A leucine in a loop of the target, Host factor-I protein from Paenibacillus, lay against two helices of a 94-residue minibinder. All structures and outcomes here were computed rather than measured, so the predicted effects on binding may be mistaken.

Target sequence: MKLIDRYNIYFLSLSKITVFLSNGRIVRGHIIQLHDDFLSIHDRTYGPIDIPFQSVVAVAPMSNLRKRTKKKRVVRTQAIPLSQA

Starting binder: QSFMNAHREAVKKLEKDPEYKELVDTARDLAQDYLELKISSGSSESARRARKRALKRSLNELIEELKKEASKSERAKELLEIMEKMFKEVEELQ

Predicted structure:
């Protein structure tokens, strides 16, 4: 899977993502538009931000709702190492 | 994919209603899972089968919740139709 394919997935699904920039800054939001050499992301504070692909160090999805969908699960995993038996 | 454009529009319409925020955000997550499964070709066969089963289960759950809302909201009905189409697409994936 090419990286551009992953950006397009986030764009089409309107997924919220975290973008780590080469200057150490972090941008969070959803992709508004994909261009040949940059993406546009909607930041809550600054609105649209254009990010050259070459400035991106890493991208992570924000799947907060899968965690929220599981919030009614009552099973809490105890931190007991399997090797301790 | 033309129904993915419809997905984006339906999500935008429904997310304006905070009552449906949880269902909308679930739909976003499942759409991401679907697209990852559809374009992924490097995963093992067993990993693909497990992802397909989990996605179908989650889509069924969302579809059942959306059915409860579809009589009350045309926008919820539009999203329901898209999720039902997505379920059919997942069933047909190799």
């Amino acid at each position: 899977m090419k990286l551009i394919d992953r950006y397009n997935i986030y764009f089409l699904s309107l997924s919220k993502i975290t973008v780590f920039l080469s200057n150490g800054r972090i941008v969070r939001g959803h992709i508004i538009q994909l261009h040949d050499d940059f993406l546009s992301i909607h930041d809550r504070t600054y609105g649209p931000i254009d990010i050259p692909f070459q400035s991106v160090v890493a991208v992570a999805p924000m799947s907060n709702l899968r965690k929220r969908t599981k919030k009614k699960r009552v099973v809490r995993t105890q931190a007991i190492p399997l090797s301790q038996a | 994919q033309s129904f993915m454009n419809a997905h984006r529009e339906a999500v935008k319409k429904l997310e304006k209603d905070p009552e449906y925020k949880e269902l909308v955000d679930t739909a976003r997550d499942l759409a991401q899972d679907y697209l990852e499964l559809k374009i992924s070709s490097g995963s093992s066969e067993s990993a693909r089968r497990a992802r397909k089963r989990a996605l179908k289960r989650s889509l069924n759950e969302l579809i059942e919740e959306l059915k409860k809302e579809a009589s009350k909201s045309e926008r919820a009905k539009e999203l329901l139709e898209i999720m039902e189409k997505m379920f059919k697409e997942v069933e047909e994936l190799q």

That leucine, target L14, met binder R8, V11 and K12 from helix 1 and R28 from helix 2. Farther along, helix 2 covered the target's helical I9, Y10, L12 and S13. Each mutant was made from the best binder so far, the incumbent, and compared with it. All swaps were in the binder.

L35I altered a helix 2 leucine that rested on target I9 and L12. It was predicted to impair binding. The mutant could not be placed on the target with confidence. Isoleucine branches close to the backbone and may have fitted this hydrophobic patch less well.

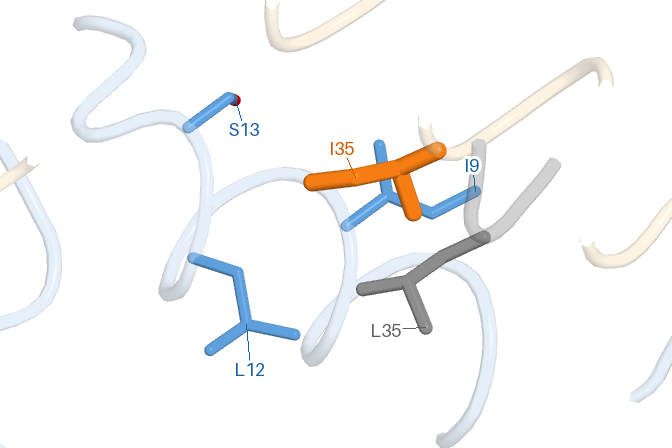
L35I with target I9, L12 and S13; in the close-ups, old side chains are gray, new ones orange and target residues blue. Only one of the repeated predictions is pictured each time, with dashes for its possible hydrogen bonds; the text goes by what most predictions agree on, which may be fewer bonds.

E22F and D25E changed two helix 2 residues without stable target contacts. The pair was predicted to be neutral and was not kept. The binder shifted, F22 met target V74 and binder L35 reached target S13, while E25 found no partner. The added contacts brought no evident net gain.

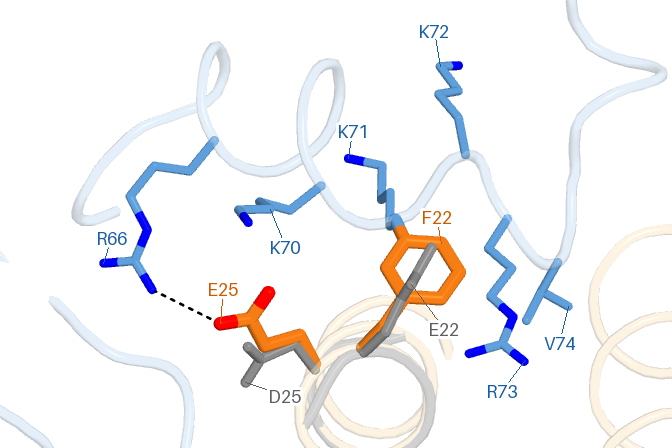
E22F and D25E near target R66 and K70 to V74, with the old binder overlaid on the new pose.

L30F and A31G replaced a helix 2 leucine with no regular target contact and the adjacent alanine, which lay on target S13. Computed binding went down, and no reliable pose emerged. Glycine may have removed a close contact and loosened the helix, although the bulkier F30 could also have interfered.

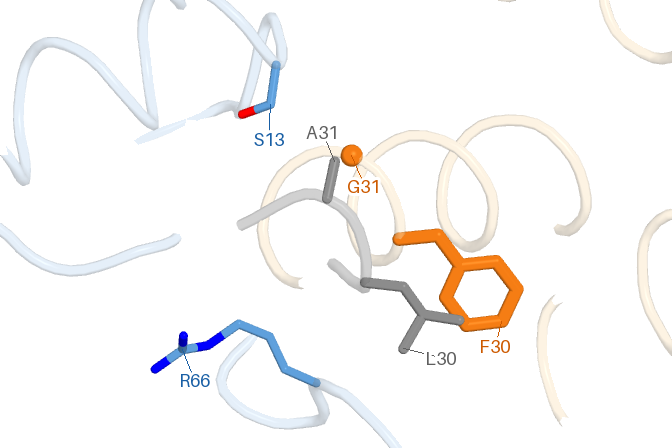
L30F and A31G with target S13 and R66.

E22D shortened a side chain with no steady partner, and Q32R replaced a helix 2 glutamine that contacted target Y10 and hydrogen-bonded to target S15. This mutant was a far better predicted binder and became the incumbent. R32 kept both interactions and extended to target I9 and P61. Binder H7 now lay against target S13 and bonded to its backbone, and binder D25 formed a salt bridge with target K16. Arginine's longer reach was a plausible cause, since D22 remained unengaged, but the swaps were not separated.

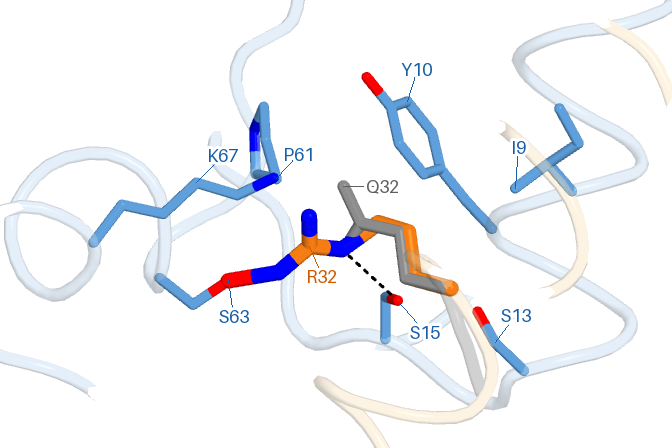
Q32R near target I9, Y10, S15 and P61, with the old binder overlaid on the new pose.

R8Q and K12L were combined in helix 1. R8 had hydrogen-bonded to the target F11 backbone and lain against target F11 and L12, while K12 had contacted target L14. The pair was predicted to be strongly deleterious. The modelled placement was too uncertain to assign contacts, and this result alone could not distinguish the swaps.

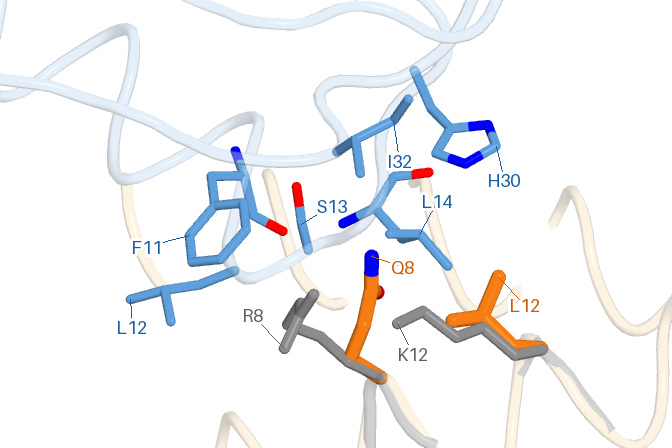
R8Q and K12L near target F11 to L14, with the mutant overlaid on the earlier pose.

K12L was then made alone, again replacing the lysine on target L14. It was predicted to improve binding and was carried forward. Binder L12 kept the same partner, so the benefit probably came from setting a nonpolar side chain against the target leucine. This also implicated R8Q in the preceding loss.

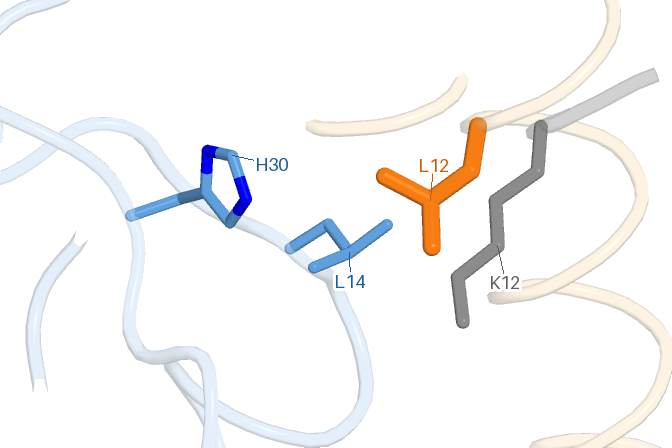
K12L with target L14 and H30.

R8L replaced the arginine that bonded to the target F11 backbone and spanned target F11, L12 and L14, while E15D shortened an unengaged helix 1 residue. Computed binding fell sharply. In a shifted pose, L8 retained target L12 and L14 but lost F11. Binder M4 left target L12, and binder H7 lost its hydrogen bond. Leucine probably lacked the reach and polar tip this position needed, though E15D may have contributed.

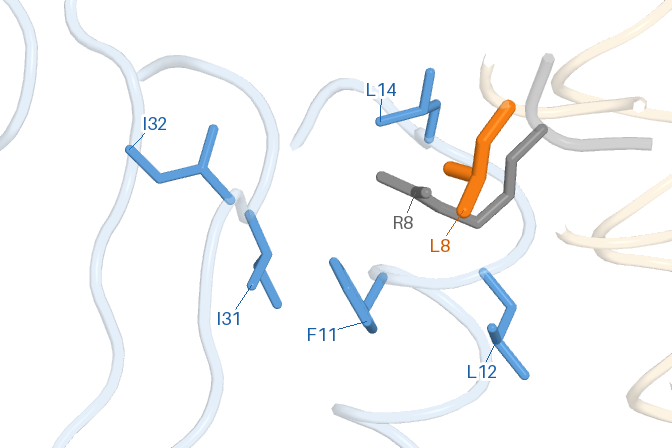
R8L with target F11, L12, L14, I31 and I32.

E65D shortened a helix 3 glutamate that had no consistent target contact. The swap was predicted to be neutral, and the incumbent stayed. D65 likewise found no partner, so the charge was preserved and no contact was lost.

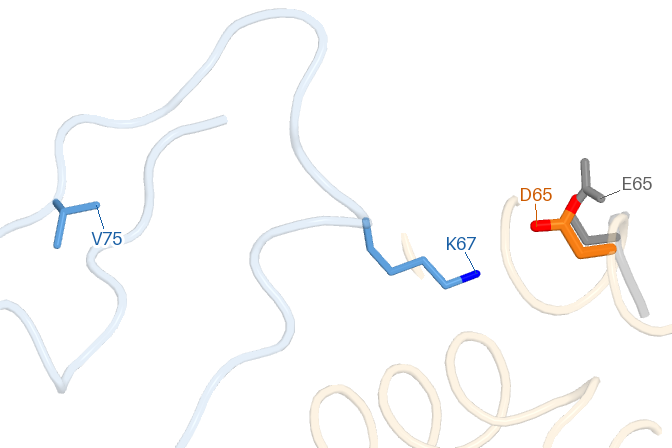
E65D with target K67 and V75.

R28P and S40D were paired. R28 had bonded to the target L14 backbone and contacted target L14 and K16, despite sharing the latter's positive charge; S40, in a loop, had grazed target M1. Computed binding was essentially unchanged, and neither swap was retained. P28 kept only the L14 packing, D40 had no stable contact, and binder D25 lost its salt bridge. Relief of charge repulsion may have offset the losses, but the contacts did not establish this.

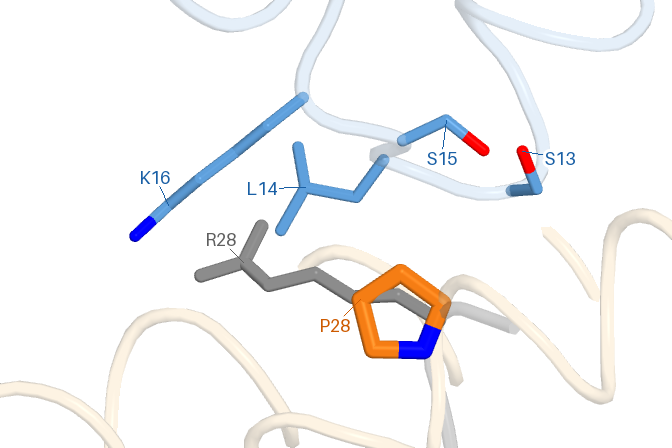
R28P with target S13, L14, S15 and K16.

L30A and E36D trimmed helix 2 residues that had, respectively, brushed target L65 and rested on target I9. The pair was expected neither to help nor to hurt and was set aside. A30 lost its faint contact, and D36 only skimmed target M1, R6 and I9. Neither longer side chain appeared essential in this incumbent.

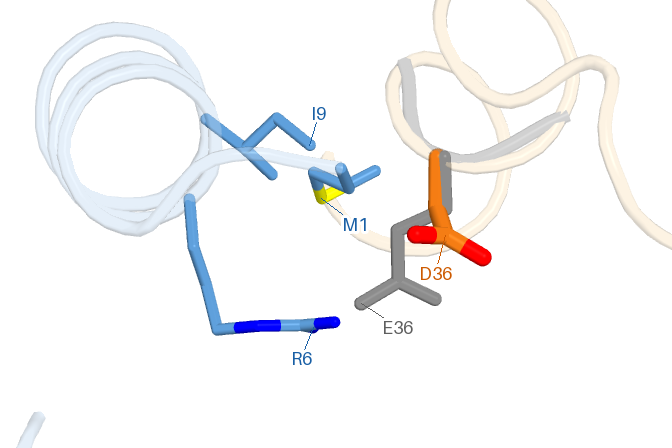
E36D with target M1, R6 and I9.

R28Q replaced the arginine lying along target L14 and K16, and E65K reversed the charge of the unpartnered helix 3 glutamate. The mutant was a much poorer predicted binder. Q28 kept the bond to the L14 backbone but lost the packing, and K65 had no partner. Binder R8 left target L14 and bonded to the target I31 backbone. Reduced coverage of L14, which even P28 had contacted, was a possible cause, as was added positive charge facing a basic target.

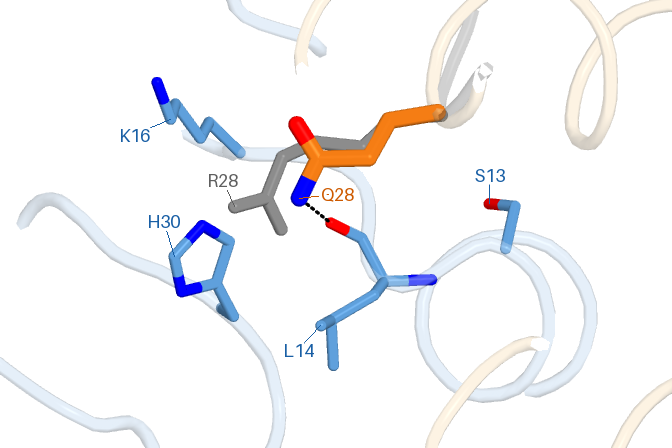
R28Q with target S13, L14, K16 and H30.

D33I and S40D changed residues with only glancing contacts, D33 in helix 2 with target L65 and S40 with target M1. The pair was predicted to be beneficial and gave the new incumbent. I33 still only brushed L65, and D40 had no steady partner. Binder D29 gained packing and a hydrogen bond with target S63, while binder R32 lost its bond to target S15. Removing a charge beside a leucine may have helped helix 2 settle, but neither swap was tested alone.

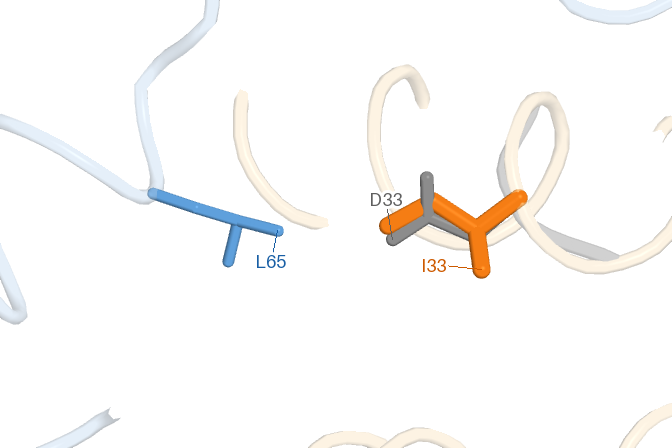
D33I with target L65, with the old binder overlaid on the new pose.

V11I enlarged a valine on target L14, and R32L replaced the arginine spanning target I9, Y10 and P61. Together they were expected to hurt binding badly. I11 stayed on L14, but L32 reached only Y10. Binder D29 lost its bond to target S63, although binder L35 gained contact with target S13. The shorter reach at position 32 was the likelier cause, though crowding by I11 remained possible.

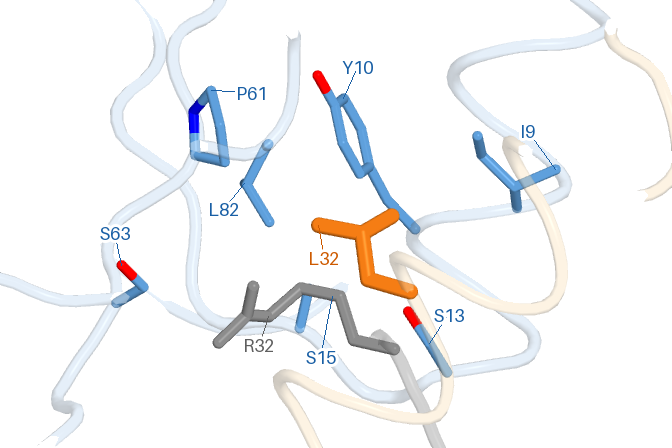
R32L near target I9, Y10, P61 and S63.

S58D added a negative charge at a helix 3 position without a lasting target contact. Computed binding dropped steeply. D58 found no partner either. Binder D25 traded its salt bridge with target K16 for a hydrogen bond to target N64, binder K21 moved away from K16, and binder L62 met target L65. These indirect changes did not clearly explain the loss.

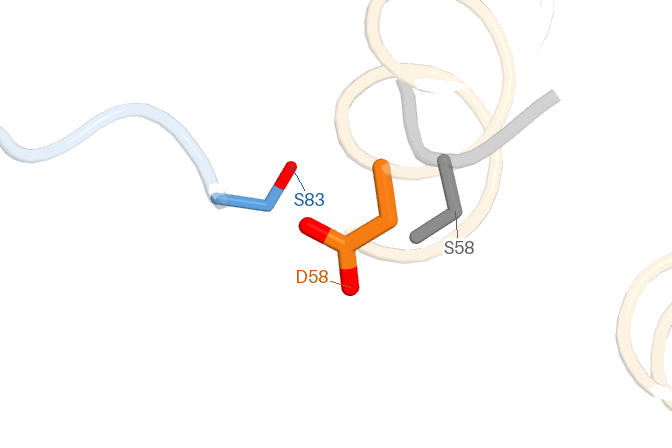
S58D with target S83, with the old binder overlaid on the new pose.

R8Q was next paired with E36D. R8 had covered target F11, L12 and L14, while E36 had contacted target I9 and now also formed a salt bridge with target R6. The combination was predicted to impair binding severely, and no dependable pose was obtained. This agreed with the earlier position 8 results, although shortening E36 may also have broken its salt bridge.

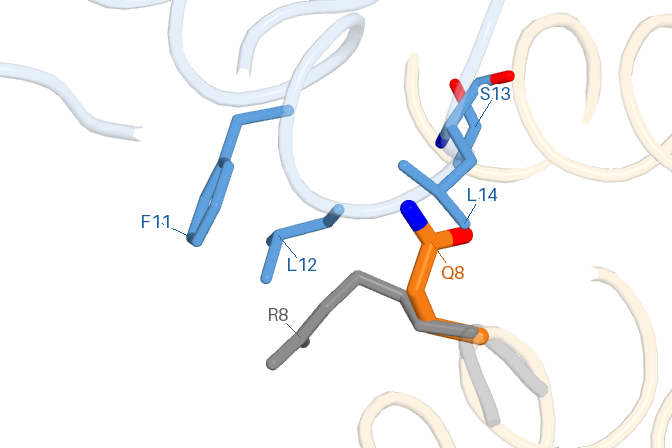
R8Q near target F11 to L14, with the mutant overlaid on the earlier pose.

R28Y and E65D changed the arginine that bonded to the target L14 backbone and ran along target L14, S15 and K16, and the glutamate now paired with target R68. The mutant was a far poorer predicted binder, with no trustworthy placement. A rigid ring may have suited the loop poorly. E65D could also have contributed, since its earlier neutrality predated the salt bridge.

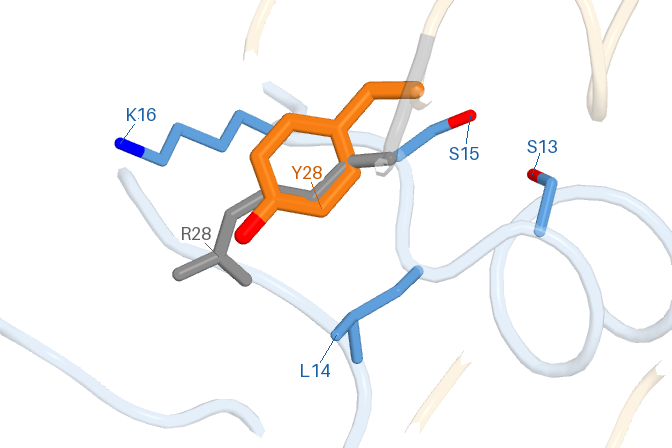
R28Y with target S13, L14, S15 and K16.

L12K restored the binder's original lysine against target L14, and E65V replaced the glutamate bridging to target R68. The pair was predicted to be highly deleterious. The binder shifted, with K12 still on L14, V65 unengaged, and binder D29 no longer bonded to the target N64 backbone. Undoing the favorable leucine and removing the salt bridge probably both mattered.

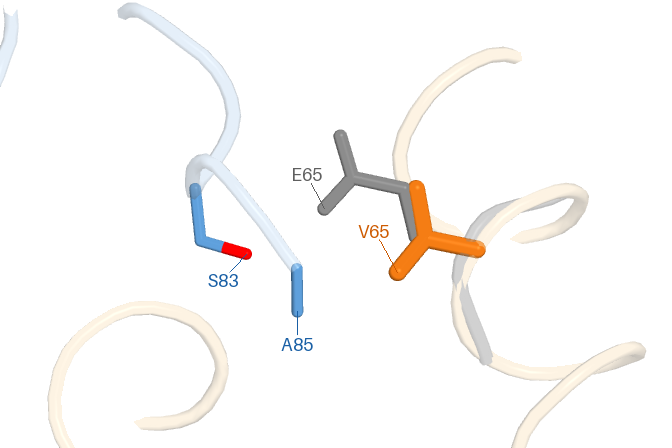
E65V near target S83 and A85, with the old binder overlaid on the new pose.

R28P was tested alone, removing the arginine along target L14 to K16. Computed binding went down markedly, and the pose was unreliable. Proline cannot donate a hydrogen bond and tends to distort helices, yet it had been tolerated alongside S40D. This incumbent also carried D40, so its I33 and extended helix 2 contacts may have made it less forgiving.

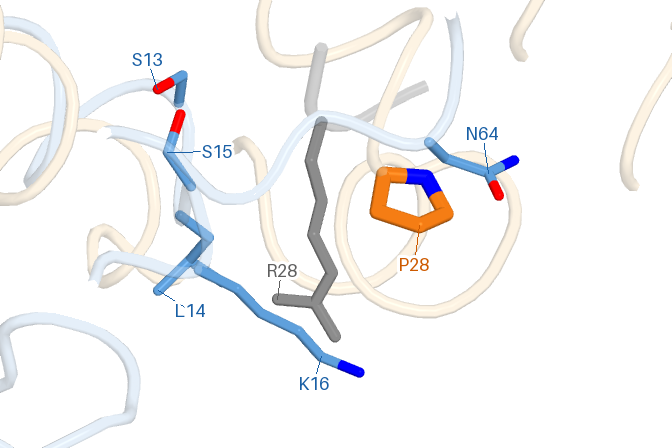
R28P near target S13 to K16 and N64, with the mutant overlaid on the earlier pose.

R28F put an aromatic ring in place of the same loop-contacting arginine. It was predicted to impair binding greatly, and the mutant could not be positioned confidently. As with tyrosine, bulk apparently did not substitute for a flexible chain with a hydrogen-bonding tip.

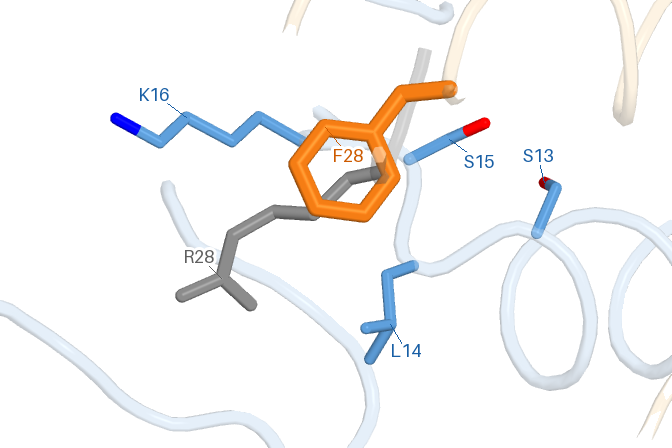
R28F with target S13, L14, S15 and K16.

The best design carried K12L, E22D, Q32R, D33I and S40D. It was a far better predicted binder than the starting design, and its interface was modelled with confidence.

Final binder: QSFMNAHREAVLKLEKDPEYKDLVDTARDLARIYLELKIDSGSSESARRARKRALKRSLNELIEELKKEASKSERAKELLEIMEKMFKEVEELQ

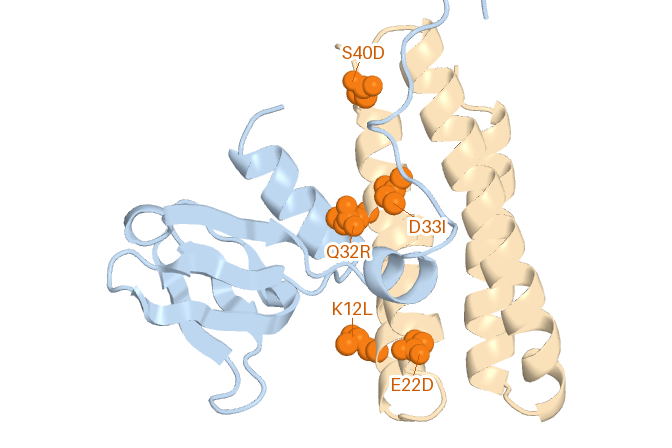
The final complex, with the target pale blue, the binder pale orange and side chains that differ from the start shown as orange spheres.

The predictions favored a binder that surrounded target L14 with nonpolar side chains at positions 11 and 12 and long arginines at 8 and 28. R8 also covered target F11 and L12, while R28 bonded to the L14 backbone and was preferred despite nearby target K16. Along helix 2, they favored a long side chain at 32 reaching target I9, Y10 and P61, leucine at 35 on target I9 and L12 and, less certainly, alanine at 31 against target S13.

Binder H7 and D29 added hydrogen bonds at target S13, S63 and N64. Acidic binder residues 25, 36 and 65 paired with target K16, R6 and R68, although their individual value was not established. The predictions argued against isoleucine at 35, aspartate at 58, rings at 28 in the final background and, mostly from paired swaps, shorter replacements for the arginines at 8, 28 and 32.